# Mutating an antibody Fv against an anti-sigma factor antagonist

The target was an anti-sigma factor antagonist from Planctomycetota.

Target sequence: MPKRRRDVEFKEQKVGAVLVLRPEGPLKADSAEDLKNRMTQAMGESLGRCVLDASAIQFIDSRGLETLLEINEAVAQTGHLLKLCGANETVREVLDLTQLAAQFEQFPDVSSAVRSFL

Starting heavy (HC) and light (LC) chains, each numbered sequentially: VH: QVQLQESGPGLVKPSETLSLTCTVSGGSINRGQFSWVRQPPGKGLEWIGYIVVLEITRYNPSLKSRLTISVDMSKSQFSLTLSSATAADTAVYYCARAEGEELGGVLLYWGQGTLVTVSS VL: DIVMTQSPLSLPVTPGEPASISCRSSQSLLLSQGKNFLAWYLQKPGQSPQLLIYLASNRLSGVPDRFSGSGSGTDFTLKISRVEAEDVGVYYCMQNYQFPATFGQGTRLEIK

Structure prediction before any mutation:
Amino acid sequence: MPKRRRDVEFKEQKVGAVLVLRPEGPLKADSAEDLKNRMTQAMGESLGRCVLDASAIQFIDSRGLETLLEINEAVAQTGHLLKLCGANETVREVLDLTQLAAQFEQFPDVSSAVRSFL
Amino acid sequence: QVQLQESGPGLVKPSETLSLTCTVSGGSINRGQFSWVRQPPGKGLEWIGYIVVLEITRYNPSLKSRLTISVDMSKSQFSLTLSSATAADTAVYYCARAEGEELGGVLLYWGQGTLVTVSS
Amino acid sequence: DIVMTQSPLSLPVTPGEPASISCRSSQSLLLSQGKNFLAWYLQKPGQSPQLLIYLASNRLSGVPDRFSGSGSGTDFTLKISRVEAEDVGVYYCMQNYQFPATFGQGTRLEIK
């Protein structure tokens, strides 16, 4: 069986009714599929009250970004947009270069993202 | 100032591929989000898809199976192909560029539009 | 897809009089940070659309101050305080909250 070194690991926590998901590792083809699957579950469990904590994502490639867009579309059907927090300079630069930043609600940290549901 | 100009054939036969090119000047094509929008005669506007610098594309689900948007950085152009054209694809086609987060990602810069008629 | 519904679809106006155009979305366009992802465009006869209002209420630089946008959530209004001949055309609201972006049916403003 292949090693799982390239797979993203996930840390999860609940803050009130909000589920915070923190992938750890780069967001690219293999890890993007895992993230999409977990986010789909999380949306059902939290009735759309989810936060993606990007603070442990080192970089994102084109497949990873496409997956975030797909996740955002699914979240939008619950009446919310994907809430993204903690993105590093590399991830923020990709969003700027692509002019996709406006498609996400971005926050500096988990606390501010969670408070935005109030 | 960013300027966009559509080009391509004005007449397409049914079942053939509709192809258009947008030439971008006065700004860089290696950054930003570039869209195609169409307007059937006498009707409203339909956003059909976009491409961004990493060659990520998003397509209106109604057209996704027939639609390809691509970019040629060396020519400062992006292109649209829509296969298996029908009379329902007759429209004025616009290319447009989205503006950044301050404006909410709206389509700010538009080409002048080009009419494509799908007719035998 | 979010459905955008405009009324009226035809709006004849006497020059100098006010005009009001309504836009309703099938779901809220309001983000938690207070922004409404709603834009207004004018398409003058024979021209491509031009942006007038972004984020529901902000006039684009160069747009006359007789244009104003208001509303939140699902109900939005574009007002022209004093219609001029150059305002003739079709007005579209557009949501950019959710992919794909969608437009209202258009309101044709004409001078009577």

All structures and effects described here came from computational prediction, not measurement.

## The CDR-L1 edge, CDR-H1 and CDR-L3

The candidate with LC Q33→Y was predicted to match the starting design, which remained the current lead. Tyrosine kept glutamine's packing against target F107 but gave up its hydrogen bond to the backbone of target Q106, so that bond appeared dispensable.

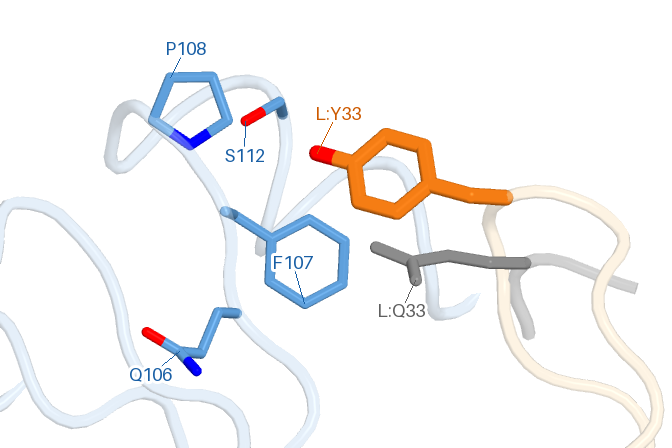
LC Q33→Y beside target Q106 and F107, with the old side chain gray, the new one orange and target residues blue. These views use one predicted model apiece and draw its polar contacts as dashes; the text follows the consensus of the predictions, so the two can differ.

HC G32→Y with LC Q33→R read as a loss in predicted affinity. The glycine had made a backbone-to-backbone hydrogen bond with target L97, a close approach that might leave little room for a ring. The candidate had no reliable pose, however, and neither mutation could be singled out.

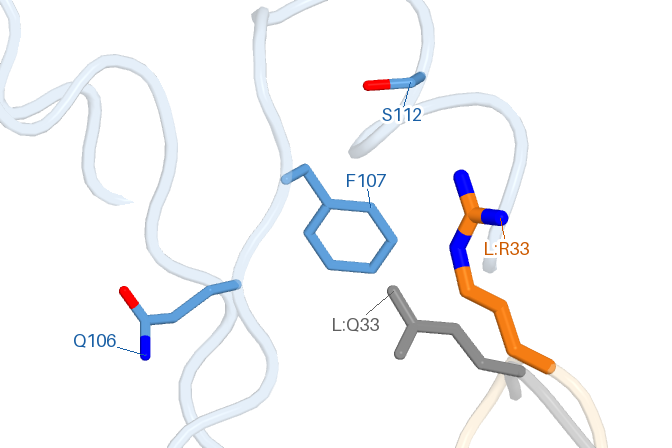
LC Q33→R, overlaid on the lead's pose near target Q106 and F107.

Introducing LC Q33→N and LC Y97→F gave looser modelled binding. The first shortened the amide that had reached target Q106, and the second removed the hydroxyl from a residue hydrogen-bonded to the backbone of target G79. Either could have mattered, but the complex was too uncertain to tell.

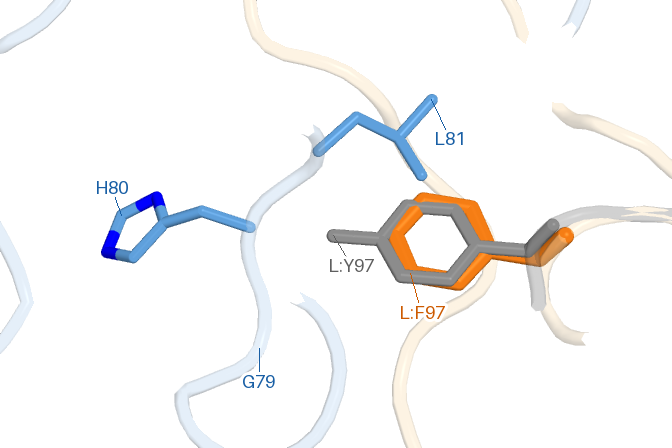
LC Y97→F beside target G79, H80 and L81.

Given HC R31→Q alone, predicted binding dropped. Arginine had formed a salt bridge with target D96 and rested against target L97. No dependable pose emerged, but neutral glutamine cannot form a salt bridge, which suggested that the positive charge mattered.

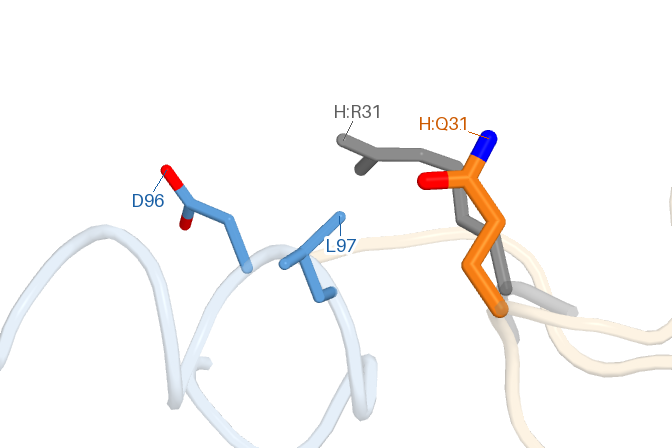
HC R31→Q beside target D96 and L97.

With HC Q33→Y and LC L31→M, computed engagement with the target faded. The glutamine had hydrogen-bonded to the backbone of target Q99, while the leucine lay against target L81 and E105. A bulky ring or a more flexible methionine might have disturbed these fits, though no settled structure was available to check. The starting design was still the lead.

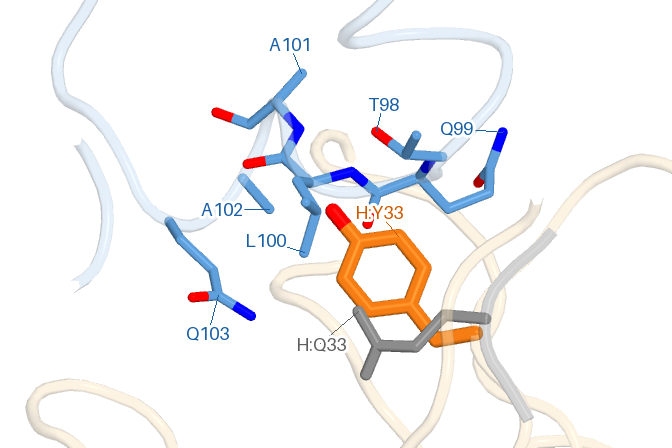
HC Q33→Y, overlaid on the lead's pose along target T98 to Q103.

## The heavy chain around target Q99

The candidate with HC E99→G was predicted to outbind the current lead, and replaced it. Glutamate had only grazed target Q99, whereas glycine hydrogen-bonded to it through the backbone. HC Q33 also gained a backbone hydrogen bond to the same residue. Trading a little-used side chain for glycine's flexibility probably let the CDR-H3 main chain settle closer.

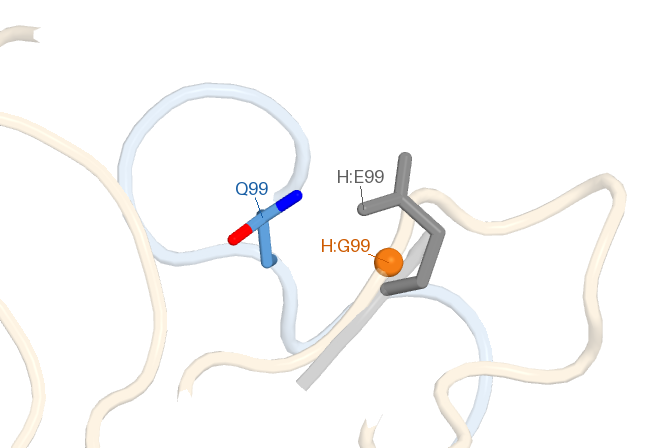
HC E99→G beside target Q99.

HC Q33→D, made on this new lead, amounted to a large loss in predicted affinity. Glutamine had held target Q99 through both its side chain and its backbone, and the mutant could not be placed with confidence. Aspartate is shorter, charged and lacks a side-chain hydrogen-bond donor. Together with the earlier tyrosine candidate, this suggested a need for glutamine's particular reach and amide group.

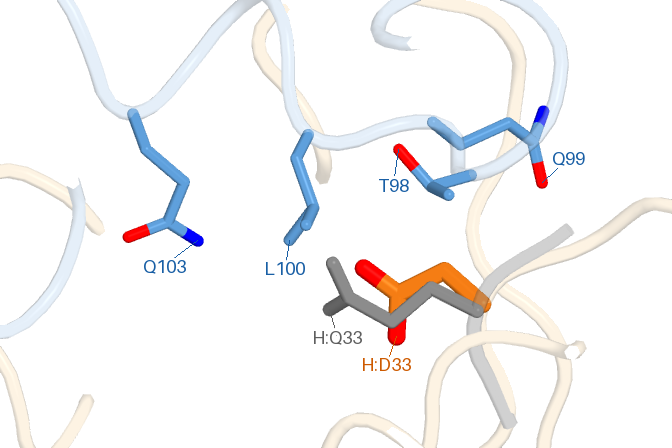
HC Q33→D, overlaid on the lead's pose near target T98, Q99, L100 and Q103.

## The flanking loops of both chains

Introducing HC E101→I and LC S32→R loosened modelled binding. Isoleucine kept the contact with target A101 and added target A102. Serine's hydrogen bonds to target K83 and E105 disappeared as arginine reached instead for the backbone of target S116 and F117. Packing was also lost between HC L54 and target S62, and between LC Q33 and target F107. The small serine's network may have been worth more than the new contacts, though the mutations were not separated.

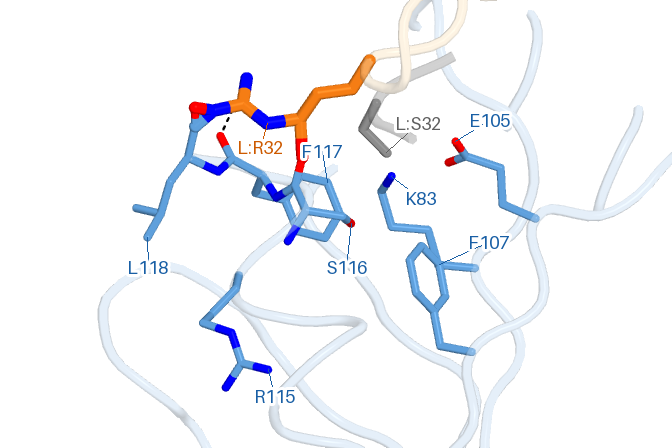
LC S32→R among target K83, E105, S116 and F117.

Given HC L54→A and LC Y97→I, predicted binding fell sharply. Leucine had touched target S62 and T98, while tyrosine had engaged target G79 and L81. Shrinking one side chain and removing the other's flat ring plausibly cost packing, but there was no trustworthy pose to confirm it.

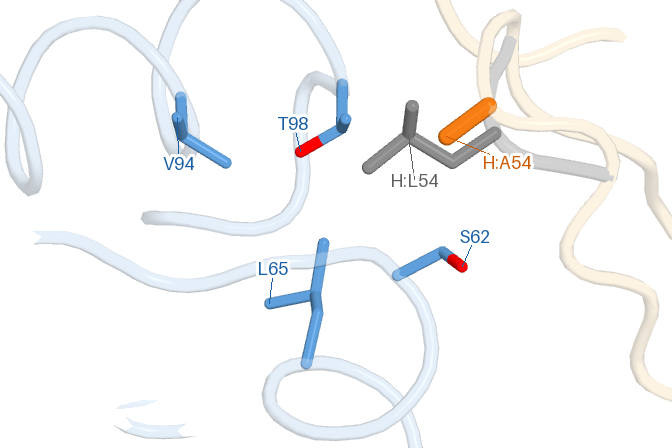
HC L54→A near target S62, L65, V94 and T98.

The LC F99→Y candidate's computed engagement intensified, and the mutation was carried forward. In the lead, phenylalanine had no consistent target contact, whereas tyrosine settled against target E73. A ring with a polar tip may better suit that acidic neighbour, although no new hydrogen bond was seen. The gain came despite LC Q98 losing a hydrogen bond to the backbone of target A76.

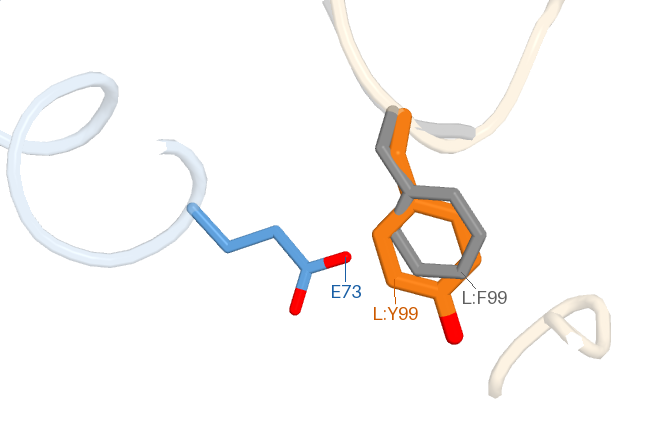
LC F99→Y beside target E73.

The candidate with HC V52→T and LC Y97→F was expected to outbind the current lead, and both mutations were kept. Threonine, similar in shape to valine, preserved the packing against target T98 and L100. LC Y97 had by then been touching only target L81, while phenylalanine spread across target G79, H80 and L81. Elsewhere, HC R31 gained a hydrogen bond to the backbone of target D96, and HC V53 lost contact with target T98.

LC Y97→F had earlier been part of a losing pair, on a different lead. A pair's outcome was thus a poor guide to either member's own effect.

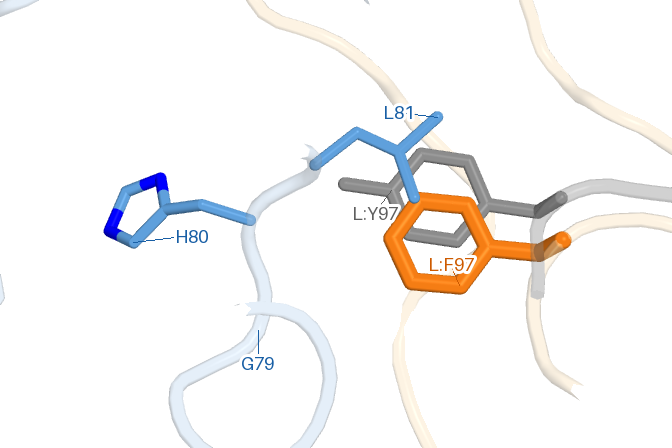
LC Y97→F against target G79, H80 and L81.

HC E101→G read as a loss in predicted affinity. Glutamate in this lead lay against target A101 and A102 and hydrogen-bonded to target Q106, while glycine made no lasting contact. Unlike HC E99, this glutamate had been well engaged, which probably explained why the same substitution went the opposite way.

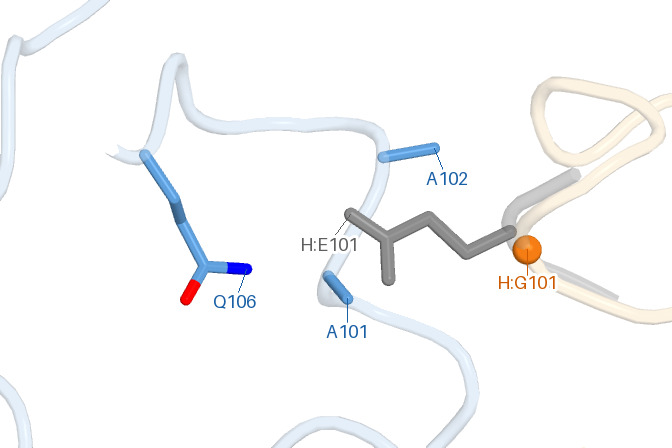
HC E101→G near target A101, A102 and Q106.

## CDR-H2 and the target helix from S62 to E73

Introducing HC R58→V gave far looser modelled binding. Arginine had formed salt bridges with target E66 and E73 and lain across target L69. Valine, short and uncharged, held none of these. The pose shifted, and the backbone bonds from HC A98 and G99 to target Q99 were lost too, suggesting that arginine helped orient the whole Fv.

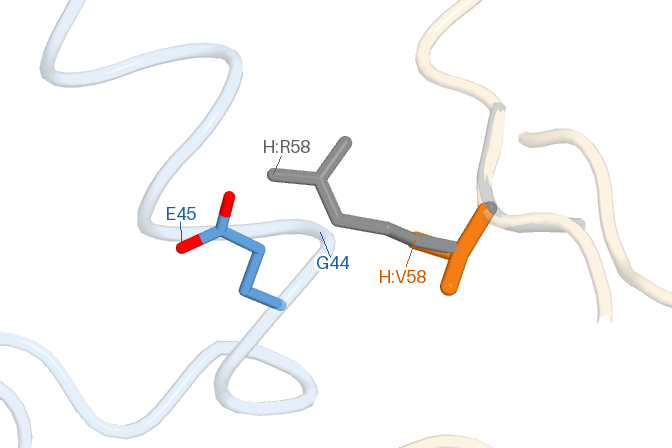
HC R58→V, with the lead overlaid on the candidate's pose near target G44 and E45.

Given HC I56→V, predicted binding stayed level, and the lead kept isoleucine. Valine touched target S62 and E66 in addition to the existing contact with target L65. The broader contact brought no evident benefit, and either branched side chain seemed adequate.

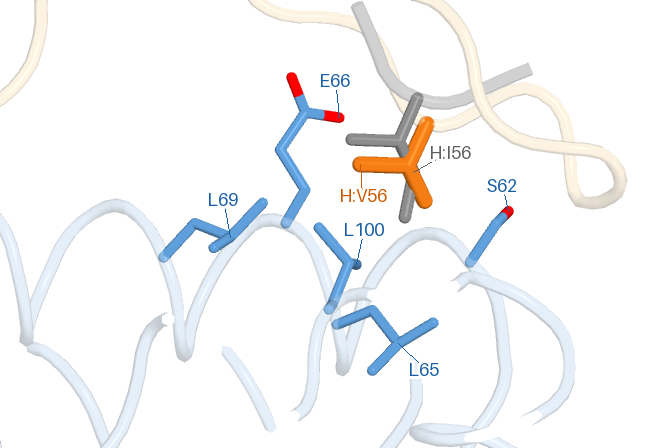
HC I56→V near target S62, L65 and E66.

With HC G32→H and HC R58→Y, computed engagement faded markedly. No convincing pose remained. Tyrosine could not reproduce arginine's salt bridges, and histidine may have crowded the backbone contact with target L97. Both ideas fitted earlier candidates, but their shares of the loss were unknown.

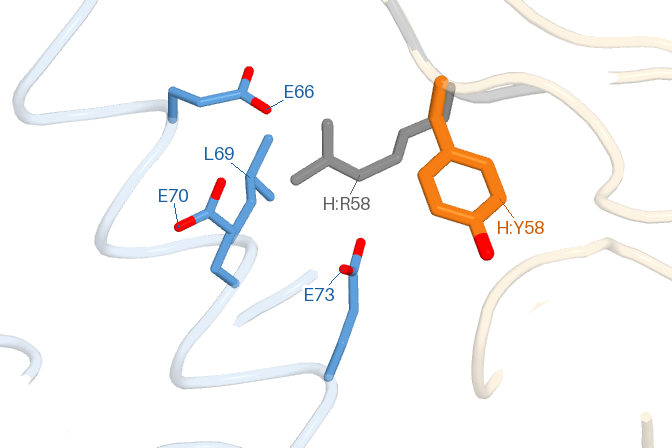
HC R58→Y, overlaid on the lead's pose near target E66, L69, E70 and E73.

## CDR-L1 around target A102 and E105

The candidate with LC L31→T and LC F37→Y was predicted to outbind the current lead, and took its place. Threonine retained leucine's packing against target L81 and E105 and added a hydrogen bond to E105, although LC S32 lost its side-chain bond to that residue. Tyrosine stayed against target A102, hydrogen-bonded to its backbone and also reached target L81. The pair probably helped by adding well-placed hydroxyls without sacrificing packing.

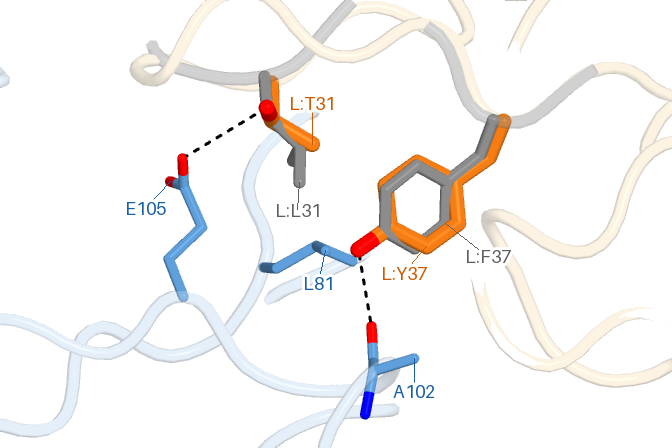
LC L31→T and LC F37→Y beside target L81, A102 and E105.

## The whole interface

That candidate was the best overall, with far stronger predicted binding than the starting design. It carried HC V52→T and E99→G, together with LC L31→T, F37→Y, Y97→F and F99→Y.

Final sequences: VH: QVQLQESGPGLVKPSETLSLTCTVSGGSINRGQFSWVRQPPGKGLEWIGYITVLEITRYNPSLKSRLTISVDMSKSQFSLTLSSATAADTAVYYCARAGGEELGGVLLYWGQGTLVTVSS VL: DIVMTQSPLSLPVTPGEPASISCRSSQSLLTSQGKNYLAWYLQKPGQSPQLLIYLASNRLSGVPDRFSGSGSGTDFTLKISRVEAEDVGVYYCMQNFQYPATFGQGTRLEIK

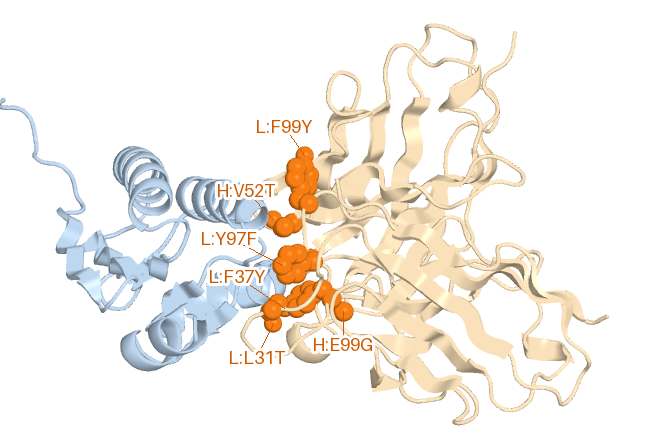
The final complex, with the target pale blue, the binder pale orange and side chains that differ from the start as orange spheres.

The predictions favored arginines facing the target's acidic residues: HC R31 at target D96, and especially HC R58 at target E66 and E73. They also favored close hydrogen bonding to target L97 and Q99, with glycine at HC 32 and 99 and glutamine at HC 33. Branched side chains at HC 52, 54 and 56 supplied the surrounding packing, and HC 101 did better as glutamate than as glycine.

On the light chain, the favored designs had small hydroxyl-bearing residues at LC 31 and 32 near target E105, tyrosines at LC 37 and 99, and an aromatic ring at LC 97 against target L81. Of these, only LC 99 was tested alone.

The predictions argued against removing either arginine's charge or putting aspartate at HC 33. Less certainly, because the evidence came from pairs, they disfavored bulk at HC 32, HC 33 or LC 32, and trimming HC 54.